# Shaping a minibinder against a Bacillota DNA alkylation repair protein

The target is a DNA alkylation repair protein from Bacillota.

Target sequence: MTKRFTGEYAIRPLLKEHPQEVMKVLIDWSKDPNVHVRRLACEGVRIRLPWSEKIYVALDEFEHYAEILTNLKDDPEKFVQKSVGNNLNDLYKDAPEKADFLISEWQKTPTTKAQEWIIKHGRRNQK

Starting binder sequence: SIKYVFALLRMQRILIDAQTNIEENPGSEYFEENVEILEKMMELFFKAADIVIKGLNDDALVDYLIRRFERFRRRFR

In silico complex, binder last:
């Protein structure tokens, strides 16, 4: 393959049909030492993945979804931070109350530079 | 349910295509990364396949899927 195989499109049929077991695997992957595996864990679960059908597993399984994003809220890699921020952006479009709730949970501890960037990126289309 | 079987078959097609493309490009700067991602996806695939097959009541379909997925497992390293 002359380009990166990122995997996010491959997991979505199974995520849609078997969400609870797949989300548990993605929680484990969000803690992986490999940056590309951590990024796949959140990019694959996006409500609004470009060039893909929308899937709402993030809302149907919100506790698992929130755990994935929370595991990554302080990730040092921009590649991961961008995916987490895009997930927040998706939430603001489909369930803004859940986006605000998640951010309020994160802000119960001092905000890191990663979180500041992620939140700003996630809110980029808000007024 | 049969929807889970279709989801597995769709995922298998994507993974076969990815495996083929990776194998045809061993000099790619992304080769090692692509192999590691494919390995993670294969692990998920077979975990899900076991769950789906255990939930089926059609012995002929179960036998077919077991043989199909075992051939697939043997292609993968």
């Amino acid at each position: 393959m002359t380009k990166r195989f990122t995997g996010e499109y491959a997991i979505r049929p199974l995520l849609k049909e078997h969400p609870q077991e797949v989300m548990k695997v993605l929680i484990d992957w969000s803690k992986d030492p490999n940056v590309h595996v951590r990024r796949l864990a959140c990019e694959g679960v996006r409500i609004r993945l470009p060039w893909s059908e929308k899937i709402y597993v993030a809302l149907d399984e919100f506790e698992h979804y929130a755990e994935i994003l929370t595991n990554l809220k302080d990730d040092p890699e921009k590649f991961v931070q961008k995916s987490v921020g895009n997930n927040l952006n998706d939430l603001y479009k489909d369930a803004p109350e859940k986006a605000d709730f998640l951010i309020s949970e994160w802000q119960k501890t001092p905000t890191t530079k990663a979180q500041e960037w992620i939140i700003k990126h996630g809110r980029r289309n808000q007024k | 349910s049969i929807k889970y079987v279709f989801a597995l078959l769709r995922m298998q097609r994507i993974l076969i295509d990815a495996q083929t493309n990776i194998e045809e490009n061993p000099g790619s700067e992304y080769f090692e990364e692509n192999v590691e991602i494919l390995e993670k996806m294969m692990e998920l695939f077979f975990k899900a396949a076991d769950i789906v097959i255990k939930g089926l009541n059609d012995d002929a379909l179960v036998d077919y899927l077991i043989r199909r997925f075992e051939r697939f497992r043997r292609r993968f390293r």

All structures and binding outcomes here are computed predictions, with no laboratory measurement behind them.

## The binder's first helix and its neighbors

The first design makes the substitution Tyr4Pro near the start of the binder's first helix, where the tyrosine rests against target His18. Predicted binding is improved, and this becomes the running best. Proline only grazes target Glu17 and His18, while binder Val52 now meets His18. Proline is often tolerated in a helix's first turn, and removing the bulky ring may let Val52 approach.

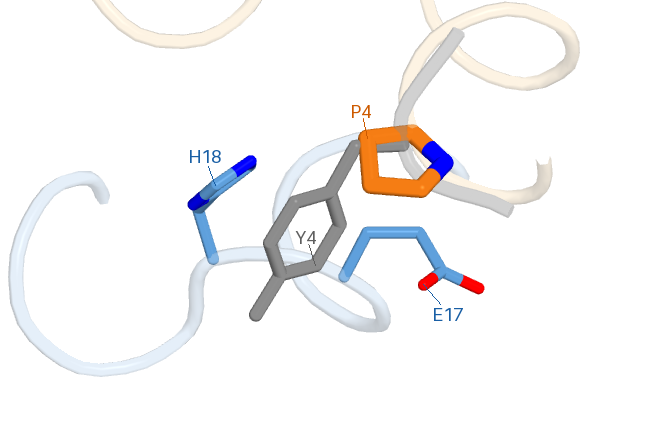
Tyr4Pro beside target Glu17 and His18, with the old side chain in gray, the new one in orange and target residues in blue. These views use one predicted model apiece and draw its polar contacts as dashes; some don't hold up in repeat predictions, and the text doesn't count them.

Leu15Val and Ile22Lys come together farther along the helix. Both original residues brush target Phe5, and Leu15 also brushes target Ala10. The modelled interaction gets weaker, so the pair is dropped. Neither new side chain keeps a steady contact, and binder Glu33 loses its salt bridge to target Arg4. Thinner hydrophobic cover around Phe5 may contribute.

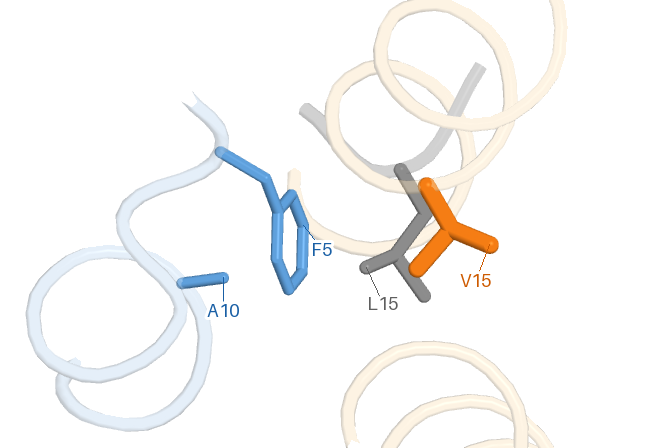
Leu15Val with target Phe5 and Ala10.

The next design combines Ile14Val with Leu44Ile. Binder Ile14 lies against target Ala10, while Leu44, in the second helix, meets target Ile11, Val25 and Trp29. Predicted affinity decreases, and neither is kept. Those contacts all survive, and Ile44 also reaches target Val22, so the contacts do not explain the decline.

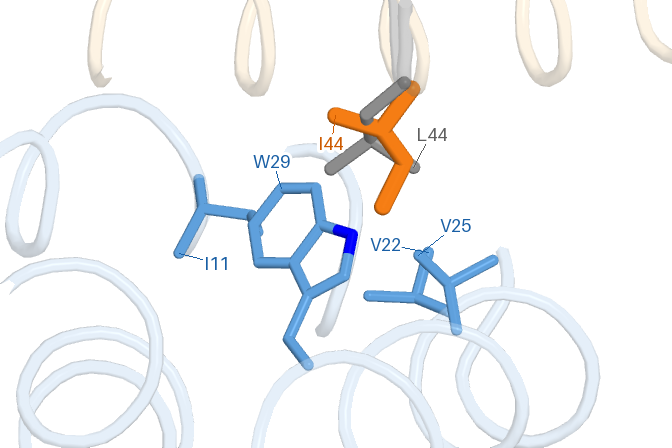
Leu44Ile among target Ile11, Val22, Val25 and Trp29.

Ile14Ser, on its own, puts a small polar residue in place of the isoleucine facing target Ala10. The predicted effect is positive, and Ser14 joins the running best. Serine hardly reaches Ala10, but binder loop residues Asn25 and Ser28 gain contact with target Thr2. A small, unbranched side chain may let the binder settle differently.

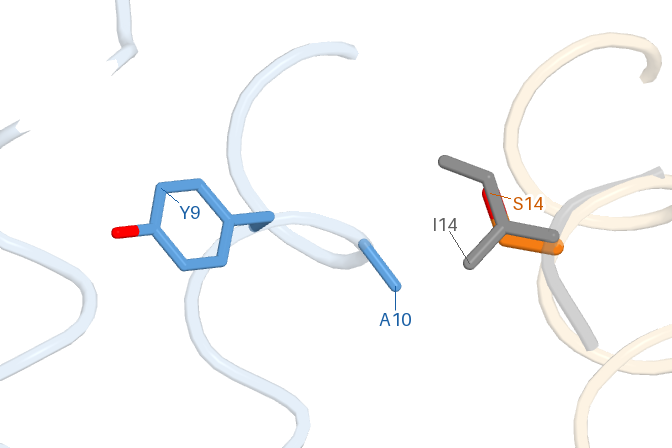
Ile14Ser near target Tyr9 and Ala10.

Asn21Leu changes a first-helix residue that skims target Lys3, and Arg77Gln changes the binder's last residue, which has no steady target contact. Together they are predicted to stabilize the complex, and both carry forward. Leu21 sits against Lys3, binder Ser14 firms up its contact with target Ala10, and Gln77 stays unengaged. Leucine plausibly suits the hydrocarbon stem of lysine, though its contribution is not isolated.

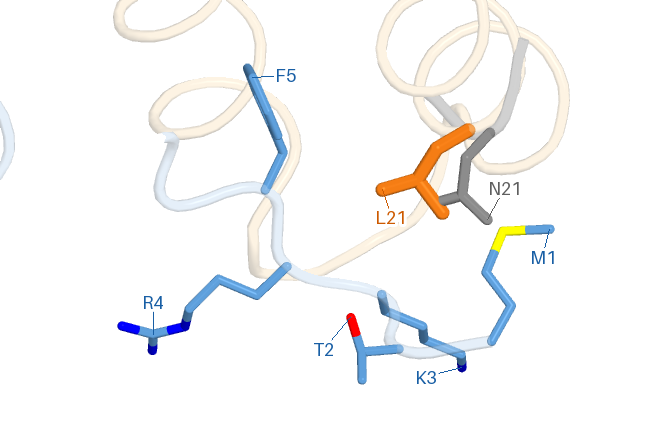
Asn21Leu alongside target Met1, Thr2, Lys3, Arg4 and Phe5.

## Around target Arg4, Phe5 and Trp29

Tyr30Ile and Asn34Glu alter the binder's second helix. Tyr30 leans on target Arg4, while binder Asn34 contacts target Arg4 and Phe5 and hydrogen-bonds to the backbone of Lys3 and Phe5. Predicted binding is sharply reduced, and the running best stands. Ile30 has no steady partner, Glu34 retains only side-by-side contact with Phe5, and the salt bridge from binder Glu33 to Arg4 disappears. Glutamate cannot donate hydrogen bonds as asparagine's amide does, which probably accounts for part of the loss.

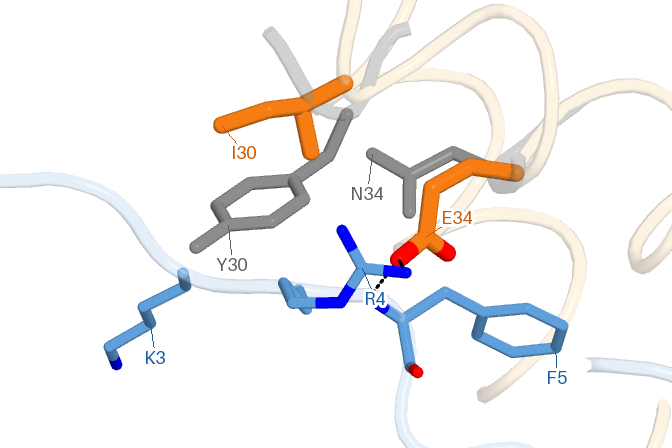
Asn34Glu and Tyr30Ile with target Lys3, Arg4 and Phe5.

Met41Ala shortens a second-helix side chain that spans target Phe5, Gly7, Ala10, Ile11 and Trp29. Predicted binding is essentially unchanged, and methionine stays. Alanine keeps just a faint contact with Trp29, while binder Met11 gains one with target Ile11. That neighbor may compensate, a reminder that a well-connected residue need not be indispensable.

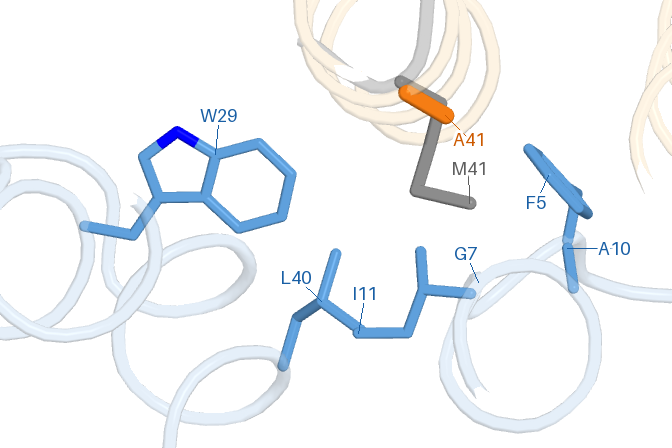
Met41Ala amid target Phe5, Gly7, Ala10, Ile11, Trp29 and Leu40.

Ala7His and Leu38Lys follow. Ala7, in the first helix, fits against target Pro13 and Glu17, and Leu38, in the second, against target Phe5. The predicted effect is strongly negative, and both are discarded. His7 keeps only Pro13, Lys38 scarcely reaches Phe5, and binder Arg10, Ser14 and Leu21 lose contacts. Histidine may crowd a tight spot, or lysine's charge may sit poorly in a hydrophobic patch.

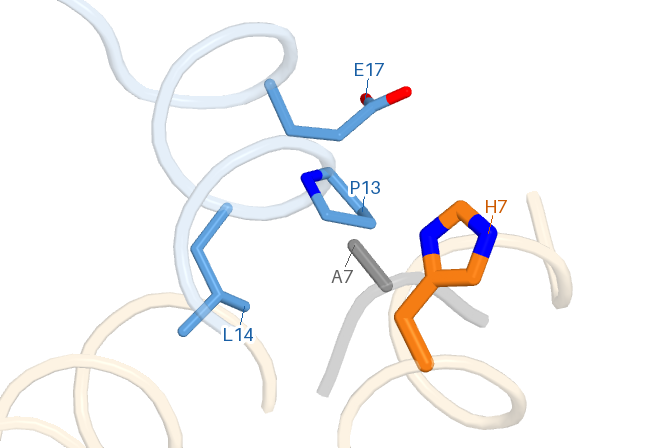
Ala7His near target Pro13, Leu14 and Glu17.

Lys40Tyr replaces a second-helix lysine that lies along target Trp29 and Val37 and forms a salt bridge with target Asp32. The substitution is predicted to destabilize the complex, so lysine remains. Tyrosine touches the same residues and hydrogen-bonds to Asp32. A neutral hydroxyl is apparently a poorer partner for this carboxylate than a positive charge.

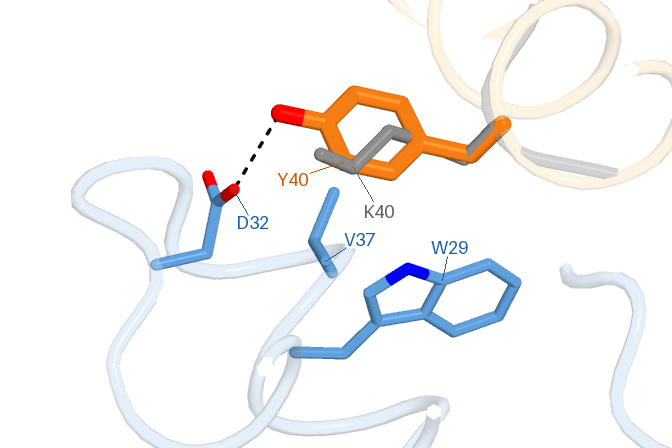
Lys40Tyr with target Trp29, Asp32 and Val37.

Another design pairs Gln12Ala, at a first-helix position without steady target contact, with Tyr30Asn, which removes the ring lying against target Arg4. Predicted affinity decreases steeply, and the pair is set aside. Ala12 remains unengaged and Asn30 hydrogen-bonds to Arg4, but binder Glu33 and Asn34 no longer fit closely against that arginine. Both designs that replace Tyr30 fare badly, suggesting that its ring organizes this region, although neither changes it alone.

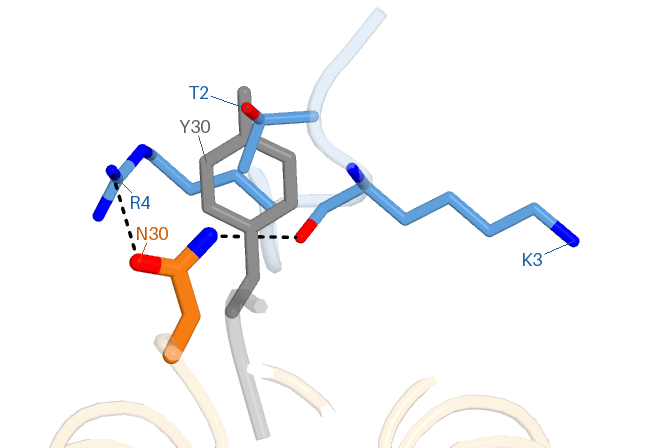
Tyr30Asn beside target Thr2, Lys3 and Arg4.

Ile37Met and Met41Phe reshape the middle of the second helix. Ile37 nestles among target Phe5, His36, Val37 and Leu40, next to Met41's patch between target Phe5 and Trp29. The modelled interaction gets much weaker, and neither is adopted. Met37 loses Leu40, which Phe41 picks up, while binder Ser14, Glu33 and Leu38 lose contacts. The rigid ring may push the surfaces apart, or the site may need isoleucine's branched shape.

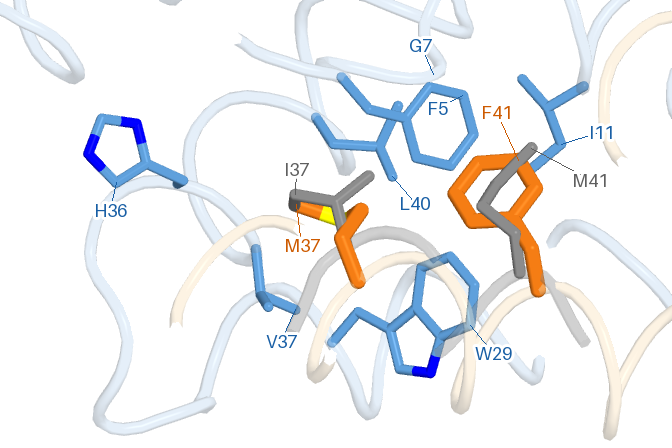
Met41Phe and Ile37Met among target Phe5, Gly7, Ile11, Trp29, His36, Val37 and Leu40.

## The loop at target Asn34

Glu36Ile replaces a second-helix glutamate in glancing contact with the target's Asn34. Predicted affinity increases, making this the running best. Ile36 rests against that asparagine, and binder Leu15 and Leu21 settle onto target Phe5, although some contacts go, including binder Glu33's hydrogen bond to target His36. A nonpolar side chain may suit this spot better than an acid, perhaps because target Asp32 is in the same loop.

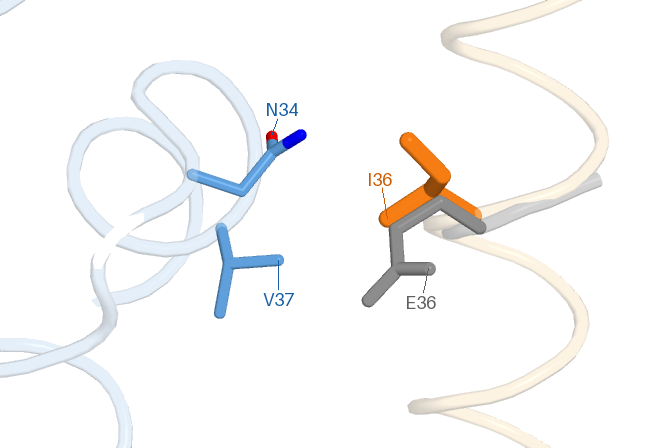
Glu36Ile with target Asn34 and Val37.

Ile36Val then trims a carbon from the side chain touching target Asn34. The predicted effect is about neutral, and isoleucine is retained. Valine only skims target Asn34 and Val37. The earlier gain may therefore owe more to replacing glutamate with a nonpolar residue than to close contact with the asparagine.

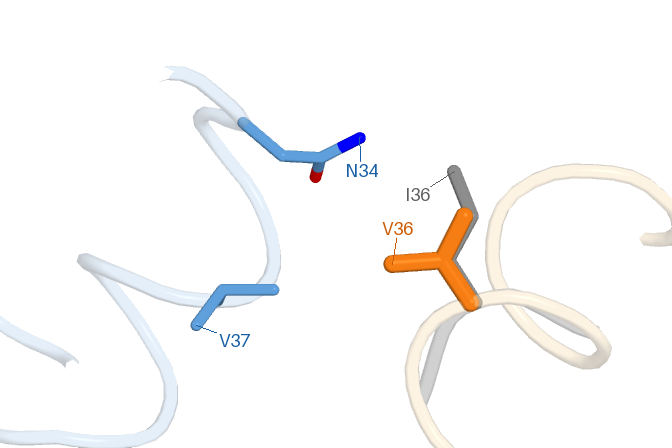
Ile36Val with target Asn34 and Val37.

## The edge from target Pro13 to Val25

Lys3Arg and Ala18Gly both fall in the first helix, where Lys3 lightly touches target Glu17 and Ala18 sits against target Phe5. Predicted binding is reduced, and neither carries forward. Arg3 forms a salt bridge with Glu17, but Gly18 hardly meets Phe5, and binder Met41 loses that ring too. The missing methyl group and glycine's low helix propensity may outweigh the new charge pair.

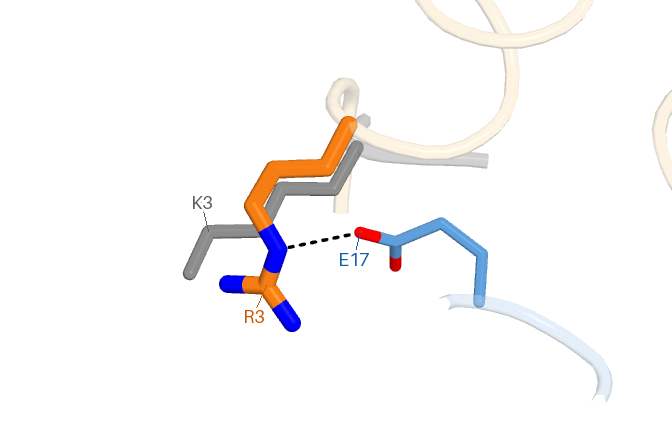
Lys3Arg beside target Glu17.

Arg10Glu reverses the charge of a first-helix residue resting on target Pro13, and Ile66Thr changes a third-helix residue with no steady target contact. Predicted affinity stays about level, so the running best holds. Glu10 still meets Pro13, and Thr66 remains off the interface. The proline contact probably depends on the side chain's carbon stem more than its charge.

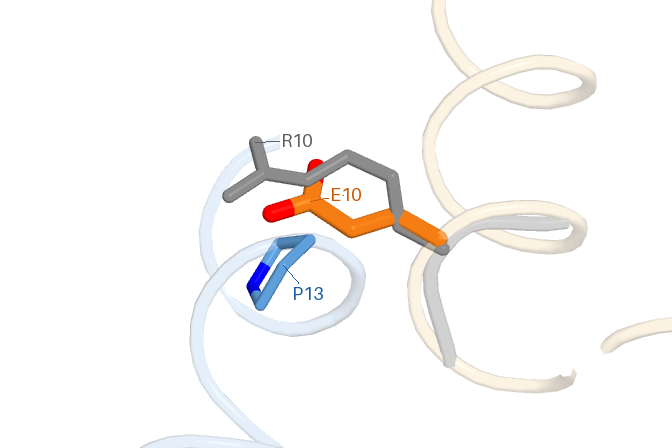
Arg10Glu beside target Pro13.

Arg10Glu, again facing target Pro13, is next paired with Lys47Phe, at a second-helix lysine that grazes target Val25. The modelled interaction is about as strong as before, and neither is kept. Glu10 holds Pro13 and Phe47 lies against target Glu21 and Val25, but binder Leu15 loses target Phe5 and binder Val52 loses target His18. The gains and losses may cancel.

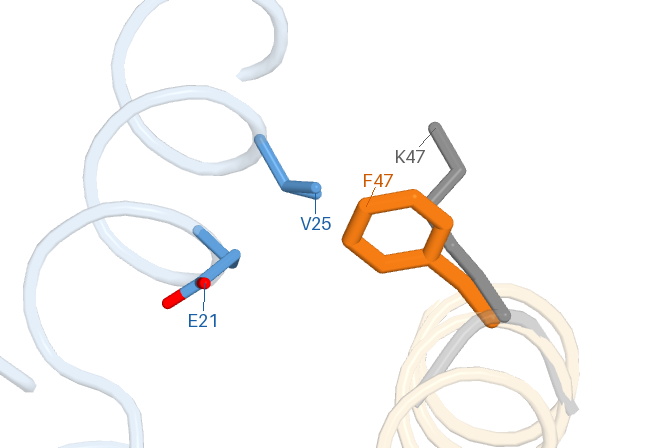
Lys47Phe with target Glu21 and Val25.

## The whole interface

The best design overall carries Tyr4Pro, Ile14Ser, Asn21Leu, Glu36Ile and Arg77Gln. Its predicted binding is greatly improved over the start, and its interface is modelled with confidence.

Final binder sequence: SIKPVFALLRMQRSLIDAQTLIEENPGSEYFEENVIILEKMMELFFKAADIVIKGLNDDALVDYLIRRFERFRRRFQ

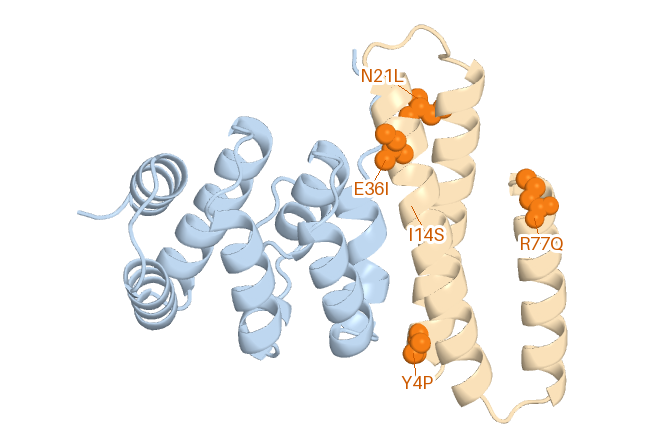
The final complex, with the target in pale blue, the binder in pale orange and side chains that differ from the start as orange spheres.

The predictions favor hydrophobic cover around target Phe5, supplied by binder Leu15, Ala18, Leu21 and Ile37, with Leu44 against the patch at target Trp29. They also favor specific partners on the binder's second helix: an aromatic ring at 30 and an acid at 33 for target Arg4, an amide at 34 for the target backbone, and a positive charge at 40 for target Asp32. Several of these preferences rest on modelled contacts or paired substitutions, so they remain tentative.

Single substitutions support proline at binder position 4, serine at 14, and isoleucine or valine at 36. Position 41 accepts alanine, and position 10 appears to accept either charge. The predictions argue against trading Lys40's charge for tyrosine and, less certainly, against bulk at 7, glycine at 18, lysine at 22 or 38, replacing Tyr30 or Asn34, and combining methionine at 37 with phenylalanine at 41.